# Mutating a minibinder at the surface of MraZ

The surface covered by the binder was a patch of helices and loops on the division/cell wall cluster transcriptional repressor MraZ from Novosphingobium. Small nonpolar side chains and two prolines formed its centre, with charged residues around the rim. The binder was a 63-residue minibinder. All structures and outcomes described here were computed by a model, and none was measured in the laboratory.

Target sequence: MQYWGQGFSPRGEKNRFVLPSDFRADVRTASSGQRILCLDKHPRLPAMVGFGADRPRYFHLEMEEEKTRCKDEGEVFSRELFMAQLSGFRRANFDESGRFVLPSYLSDMIAVDGGLYFHGGGNYFTIWPPEVLFAMPSGWDTIKASCRAKMAETTAKDRRK

Starting binder sequence: DERDRRIERILRRGSPEELWVEQLKRVGREDPEAADDFLDRVEGAEDAREVYLAAVRFLAARN

Here is the predicted structure of the unmutated complex.
Amino acid sequence: MQYWGQGFSPRGEKNRFVLPSDFRADVRTASSGQRILCLDKHPRLPAMVGFGADRPRYFHLEMEEEKTRCKDEGEVFSRELFMAQLSGFRRANFDESGRFVLPSYLSDMIAVDGGLYFHGGGNYFTIWPPEVLFAMPSGWDTIKASCRAKMAETTAKDRRK
Amino acid sequence: DERDRRIERILRRGSPEELWVEQLKRVGREDPEAADDFLDRVEGAEDAREVYLAAVRFLAARN
């Protein structure tokens, strides 16, 4: 599955969040029609990744891409470590409205405070605490701007209520 | 460099993403006074998570 779109979810009670509508249908399709969201820590970014249950079928391809990156950048590649990291993901059920519970160890690991920004573009989508995303270098400015726009949309809706 | 070693020492108490260490070293080269003021603020922190969140906020304000 290839993911696209953006969304922002405020933090709900009991560490609950809403999977944005841009991702719900694709995650469900990737999970054989079941509302199962797979979640993990990104191996190099201070963020989470989200994906459907079909992604493990393609871990071999991701390993070859990572092996090539390590060679090009002069880094040591360990197949065993990379596969262990990829296989450490958790599965979370989401409801019709996209609500799911984030495992507390993931929210603690990436310092989730107020909400989550979801950003698509590839075999998985990235999931960021906004403040962490804003700390990223200037190469990330377009993504930071998208995050700010999504948060402002949520704030504007709340103020009209 | 002494500041670079100080940055590594302070941030490695937490969960030092290599990205955060390198960004603080960059700030140390570009704005040594701001970097030193930040490091002075967090040096007495008791909690590694407190240091991490302070670093994120400092970098977010500058980036």
């Amino acid at each position: 599955m290839q993911y696209w779109g953006q969304g922002f979810s405020p933090r709900g009670e009991k560490n609950r969040f809403v999977l944005p509508s841009d991702f719900r249908a694709d995650v469900r399709t990737a999970s054989s029609g079941q509302r199962i969201l797979c979640l993990d820590k990104h191996p190099r970014l201070p963020a989470m990744v989200g994906f459907g249950a079909d992604r493990p079928r393609y871990f071999h391809l991701e390993m070859e891409e990572e092996k090539t990156r390590c060679k090009d950048e002069g880094e040591v590649f360990s197949r065993e470590l990379f596969m262990a990291q990829l296989s450490g993901f958790r599965r979370a059920n989401f409801d019709e409205s996209g609500r799911f519970v984030l495992p507390s160890y993931l929210s603690d690991m990436i310092a989730v405070d107020g909400g989550l920004y979801f950003h698509g573009g590839g075999n998985y989508f990235t999931i960021w605490p906004p403040e962490v995303l804003f700390a990223m270098p200037s190469g990330w400015d377009t993504i930071k701007a998208s995050c700010r726009a999504k948060m402002a949309e949520t704030t504007a809706k709340d103020r009209r209520k | 460099d002494e500041r670079d070693r100080r940055i590594e020492r302070i941030l490695r108490r937490g969960s030092p993403e290599e990205l955060w260490v390198e960004q603080l070293k960059r700030v140390g080269r570009e704005d040594p006074e701001a970097a030193d003021d930040f490091l002075d603020r967090v040096e007495g922190a008791e909690d590694a998570r407190e240091v991490y969140l302070a670093a994120v906020r400092f970098l977010a304000a500058r980036n």

At the outset, binder L19, W20 and Q23 in helix 2 lay across target P46, V132 and A135 to P137, and the preceding loop residue E17 paired with target K41. Binder helix 4 ran past target A111 and E131 to A135, leading to the terminal N63. Each candidate introduced mutations into the working design, the best binder found up to that point, and was compared with it.

## 1. W20L and L59F

W20L in helix 2 and L59F in helix 4 were together expected to leave affinity about unchanged. The tryptophan had covered target P46, V132 and A135, whereas the smaller leucine made no consistent contact. F59 rested on target A135 as L59 had. Elsewhere, binder L53 reached target A111 and binder R57 lost its salt bridge to target E131. Gains and losses may have cancelled, and the starting sequence remained the working design.

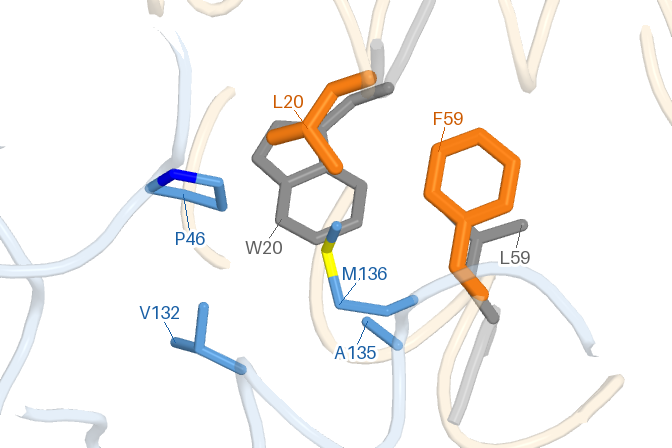
W20L and L59F are shown near target P46, V132, A135 and M136, with old side chains in gray, new ones in orange and target residues in blue. Each close-up shows one of several predicted models, with close polar atoms joined by dashes; a bond that most other predictions lack is treated as absent in the text.

## 2. Q23I and A60L

Predicted affinity decreased sharply with Q23I in helix 2 and A60L in helix 4, and neither was kept. The model found no reliable placement for this binder. Q23 had hydrogen-bonded to the backbone of target A135 and touched P137, while A60 had fitted against target F134 and A135. Isoleucine has no polar side-chain group, and leucine may have been too large for the alanine's space, so either could have been responsible.

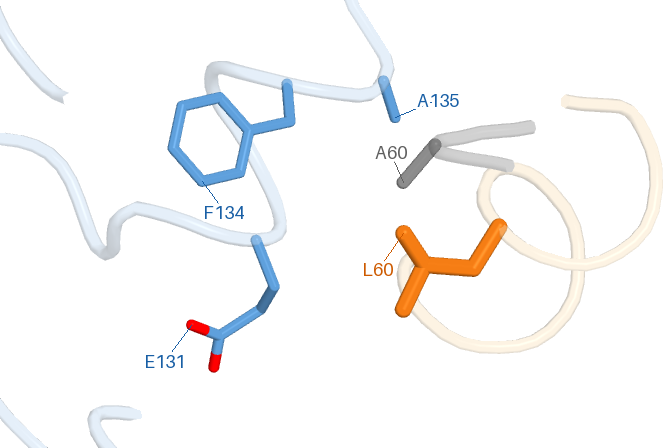
A60L is shown beside target E131, F134 and A135.

## 3. Q23L and A60K

Q23L with A60K, at the same positions, was expected to hurt binding severely and was discarded. Again no dependable complex emerged. Leucine could not supply the hydrogen bond to target A135, and lysine put a long, charged chain where a methyl group had met target F134 and A135. Crowding at binder position 60 would fit both candidates, although it could not be separated from the loss of glutamine.

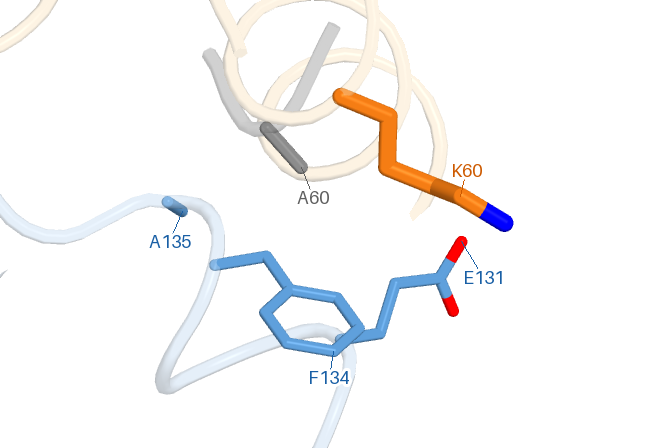
A60K is shown near target E131, F134 and A135, with the variant laid onto the earlier design's pose.

## 4. L19I and Y52M

The candidate carrying L19I in helix 2 and Y52M in helix 4 was expected to be a much stronger binder, and it became the working design. I19 touched the same target residues as the leucine had: P46, M136 and P137. M52 gave up the tyrosine's contact with target A111. Binder Q23 also lost its hydrogen bond, and binder V56 its contact with target E131. These losses do not explain the gain. A better fit of the branched isoleucine or relief from a bulky ring was possible, but neither mutation was tested alone.

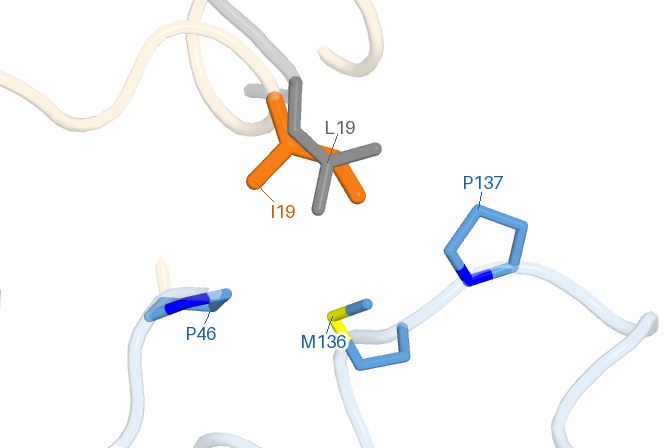
L19I is shown against target P46, M136 and P137.

## 5. R57L and L59W

R57L and L59W, both in helix 4, were expected to reduce affinity greatly and were rejected. The binder could no longer be positioned with confidence. R57 had formed salt bridges with target D113 and E131, which leucine cannot do, and L59 had rested on target A135. Phenylalanine had been accommodated at position 59, but the larger tryptophan may not have fitted, or the missing charge may have mattered more.

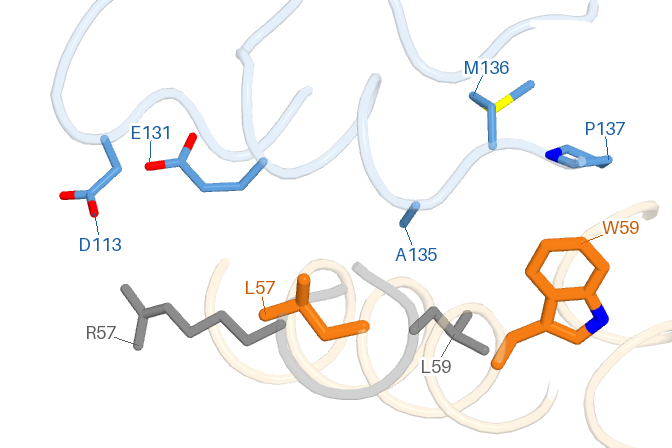
L59W and R57L are shown with target D113, E131, A135, M136 and P137.

## 6. L11F and W20L

Combining L11F in helix 1 with W20L was expected to hurt, so the working design stayed unchanged. Neither residue at binder position 11 engaged the target. W20 had spanned target P46, V132, A135 and M136, but L20 only grazed the last two, and binder A60 slipped off target A135. New hydrogen bonds from binder R49 and N63 to the target backbone, at V112 and F134 respectively, apparently did not compensate. Looser central packing in this particular combination was a plausible cause.

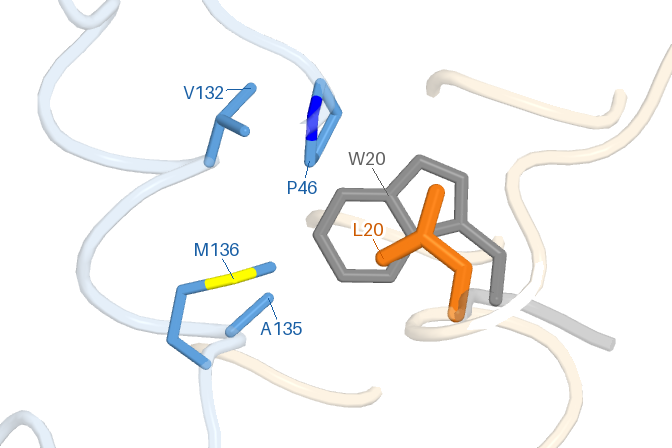
W20L is shown near target P46, V132, A135 and M136.

## 7. W20F and Q23L

A large drop in predicted affinity followed W20F and Q23L in helix 2, and both were set aside. No convincing bound arrangement was found. Phenylalanine offered a smaller ring to the patch around target P46 and V132, and leucine replaced a glutamine that lay against target P137. Every candidate with an aliphatic residue at binder position 23 had now fared badly, suggesting a preference for polarity there, though each had carried a second mutation.

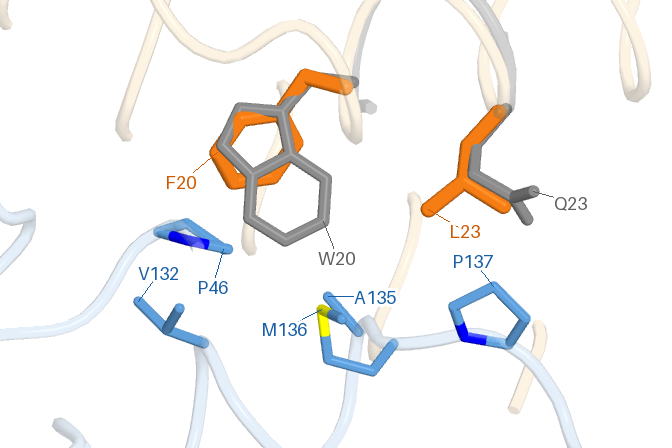
W20F and Q23L are shown near target P46, V132 and A135 to P137, with the variant laid onto the earlier design's pose.

## 8. W20L and Q23H

W20L paired with Q23H was expected to enhance affinity, and both entered the working design. L20 covered less than the tryptophan but sat against target P46 and A135. H23 kept the contact with target P137 and restored the hydrogen bond to the A135 backbone. Binder N63 lost its own bond to that backbone and gained one to target K144. Binder E17 and V56 reached target L45 and E131 respectively, while binder I19 left target P46.

Since W20L had brought no predicted gain with its earlier partners, the histidine probably contributed, alone or together with the leucine. Its compact ring can both donate a hydrogen bond and lie against a proline.

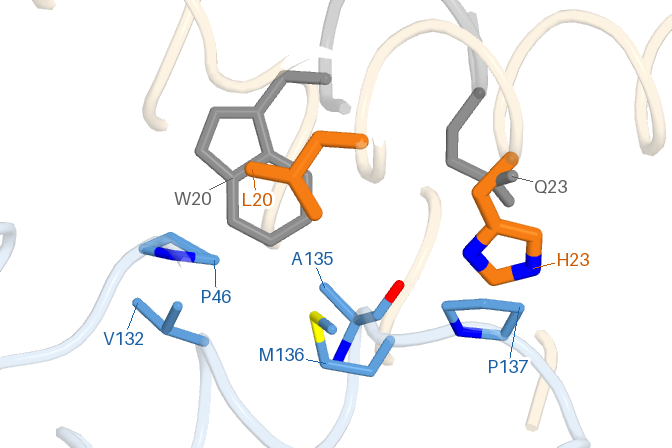
W20L and Q23H are shown with target P46, V132, A135, M136 and P137.

## 9. D1S and E18R

Predicted affinity increased with D1S at the N-terminus and E18R in helix 2, and the pair was carried forward. Neither position touched the target consistently before or after, so direct contacts offered no explanation. The mutations made the binder more positive, which might have suited the acidic residues on the target's rim or altered the stability of the binder's own helices.

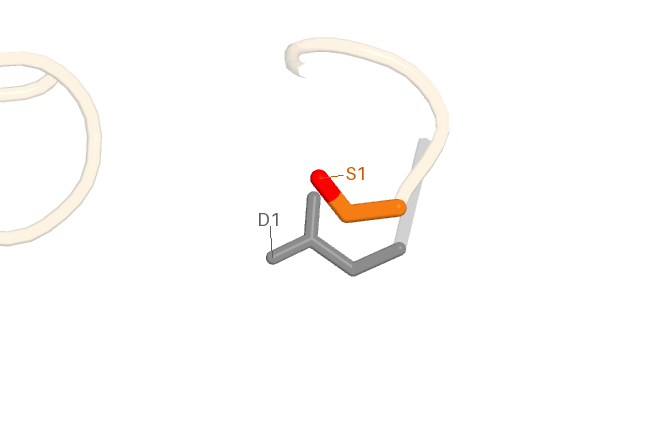
D1S is shown with no target residue close enough to be drawn.

## 10. L11F and V21I

With L11F in helix 1 and V21I in helix 2, the design was expected to be a weaker binder, and it was not retained. Both positions stayed clear of the target. However, binder I19 lost a contact with target W140 that the working design had by then acquired, and binder N63 no longer rested on target K144. Larger side chains within the binder may have shifted its helices slightly.

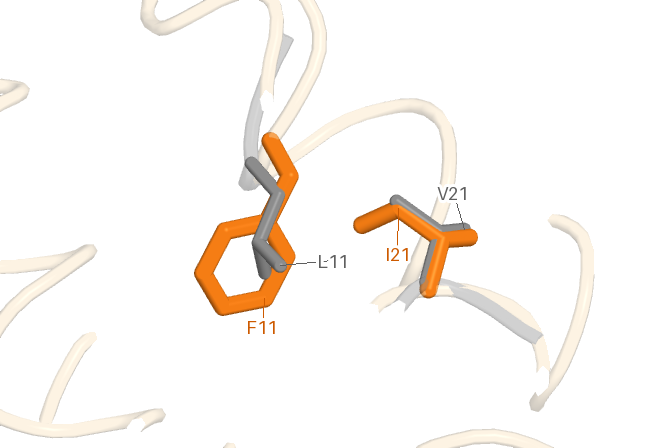
L11F and V21I are shown with no target residue near enough to appear.

## 11. E17W and R57Y

E17W, in the loop before helix 2, and R57Y in helix 4 were expected to hurt considerably and were dropped. W17 spread over target K41, P46, I110 and V132 but could not form the glutamate's salt bridge with K41. Y57 still touched target E131 and hydrogen-bonded to D113, yet the salt bridge to E131 was gone. Binder I19 and N63 also parted from target W140 and K144 respectively. Aromatic bulk appeared to be a poor substitute for complementary charge at the rim.

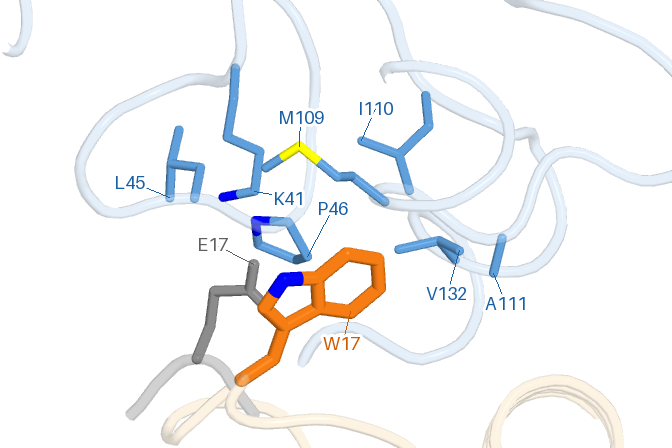
E17W is shown among target residues including K41, P46, I110 and V132.

## 12. R26E and D47S

Predicted affinity stayed about level with R26E in helix 2 and the loop mutation D47S, and the working design was kept. Binder position 26 only brushed target P137 with either charge, and position 47 made no lasting contact. Binder R57 lost its salt bridge to target E131, as in the first candidate, suggesting that this pairing alone was not decisive.

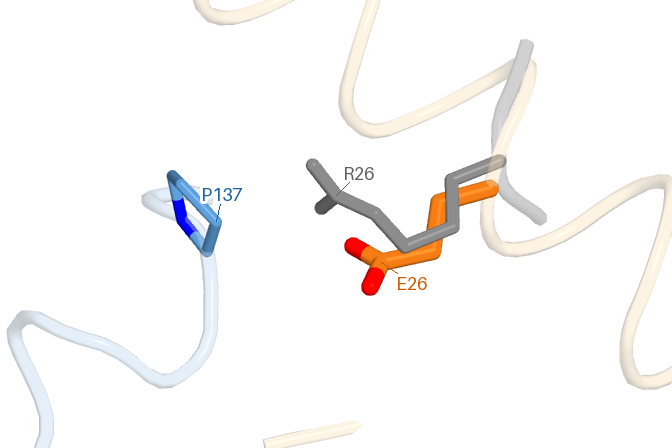
R26E is shown near target P137.

## 13. L11F and P16L

L11F with P16L, in the loop before helix 2, was expected neither to help nor to hurt, and was not adopted. Neither position engaged the target before or after. Binder L20 gained contact with target M136, and binder M52 and L53 with target A111, without any predicted benefit. The result also showed that L11F did not invariably lower predicted affinity.

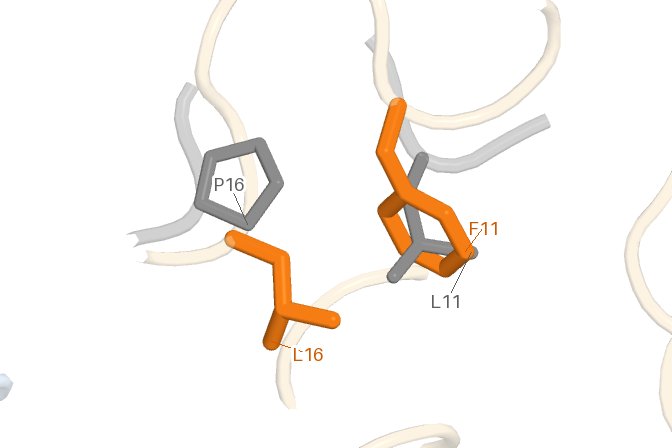
L11F and P16L are shown with no target residue within drawing distance.

## 14. L20M and R49N

L20M in helix 2 and R49N in helix 4 were expected to reduce affinity, and neither was carried forward. M20 preserved the leucine's contacts with target P46 and A135. The short N49 did not reproduce the arginine's hydrogen bond to the backbone of target D108, and binder N63 lost its packing against target K144. The shorter reach at position 49 was the more visible explanation, although methionine's flexibility could also have carried a cost.

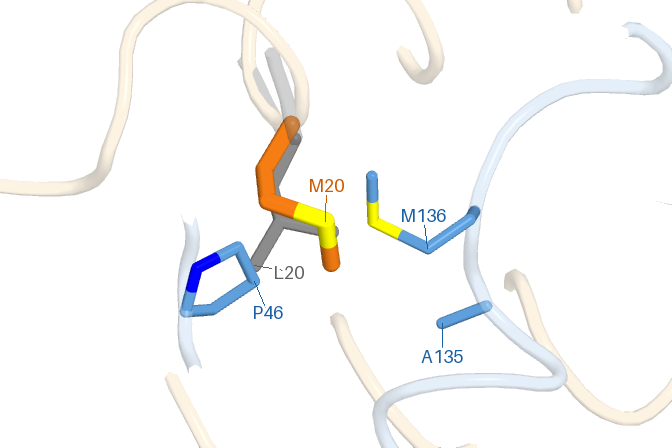
L20M is shown beside target P46, A135 and M136.

## 15. I19Y and N63L

The candidate with I19Y in helix 2 and N63L at the C-terminus was expected to be a far weaker binder and was rejected. The model could not settle on how it would dock. I19 had nestled against target M136, P137 and W140, where tyrosine may have been too large. N63 had hydrogen-bonded to target K144 and the F134 backbone, bonds that a leucine side chain cannot make.

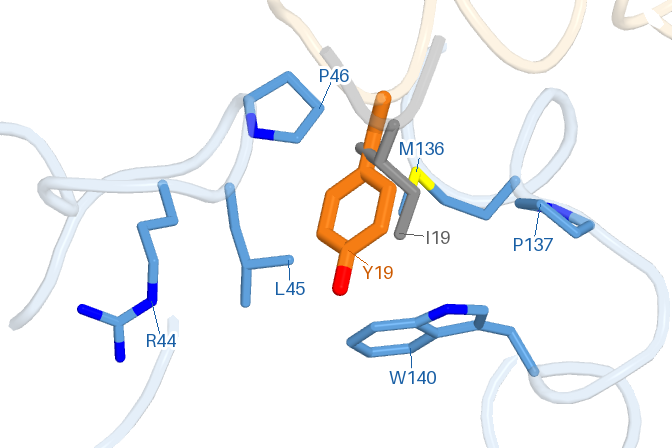
I19Y is shown near target P46, M136, P137 and W140.

## 16. L11F and E17D

Predicted affinity decreased when L11F was combined with the loop mutation E17D, so the working design stood. F11 again lay outside the interface. D17 kept the salt bridge to target K41 and the contact with P46, but no longer touched L45. Binder I19 exchanged target W140 for P46, and binder L53 met target A111. The shorter acid may have drawn the loop into a less favorable position, though L11F could have contributed.

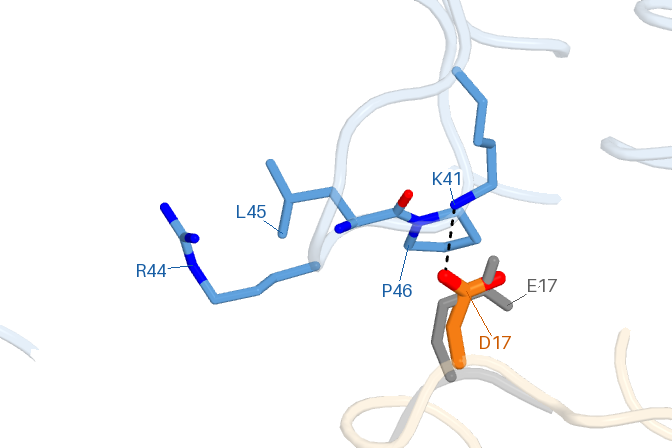
E17D is shown with target K41, R44, L45 and P46.

## 17. H23R and V56Q

H23R in helix 2 with V56Q in helix 4 was expected to hurt markedly and was discarded. No trustworthy complex was obtained. Arginine can donate hydrogen bonds, but may have been too long for the histidine's site by target A135 and P137. Glutamine placed a polar amide where valine had lain against target E131 and V132. Either mismatch could have disturbed the centre of the interface.

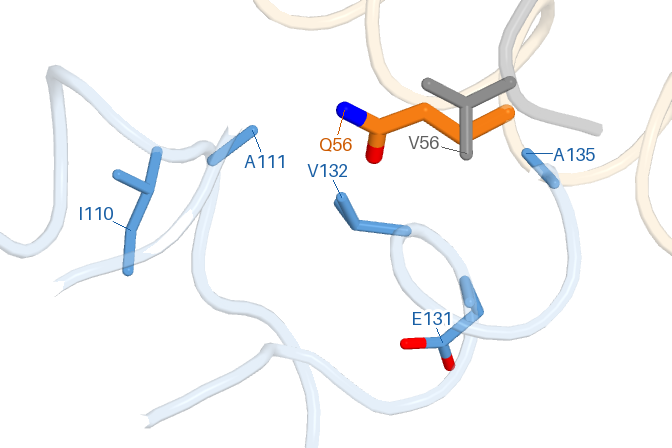
V56Q is shown near target I110, A111, E131, V132 and A135.

## The final design and what the target favors

The best design overall was candidate 9, which carried D1S, E18R, L19I, W20L, Q23H and Y52M. It was expected to be a much stronger binder than the starting sequence, and its interface was modelled with confidence.

Final binder sequence: SERDRRIERILRRGSPERILVEHLKRVGREDPEAADDFLDRVEGAEDAREVMLAAVRFLAARN

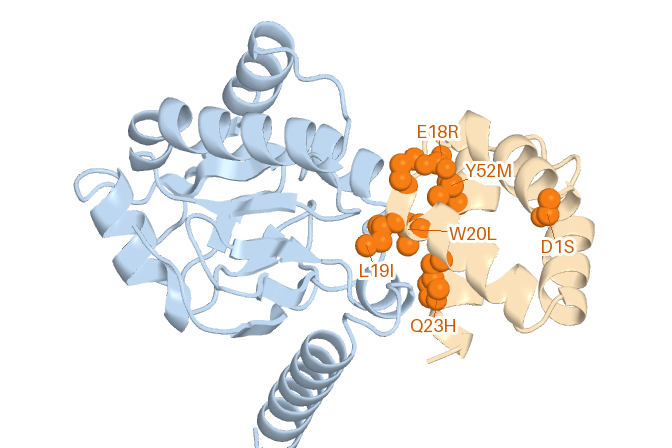
The whole final complex is shown with the target in pale blue, the binder in pale orange and the side chains that differ from the start as orange spheres.

Because mutations always came in pairs, preferences at single positions remain inferences. At the centre, the predictions favored compact nonpolar binder residues: I19 against target M136, P137 and W140, V56 against target V132, and L59 and A60 against target A135. Binder L20, on target P46 and A135, did best alongside H23, a moderately sized polar residue able to hydrogen-bond to the A135 backbone.

At the rim, the predictions favored polar side chains with sufficient reach: binder E17 for target K41, R49 for the target D108 backbone, R57 near target E131, and N63 for target K144 and the F134 backbone. They argued against aliphatic residues or arginine at binder position 23, enlarging position 60, tyrosine at 19, tryptophan at 59, glutamine at 56, and shortening the rim residues or making them hydrophobic. Additional contacts around target A111 brought no evident benefit, while positions outside the interface could shift predicted affinity in either direction.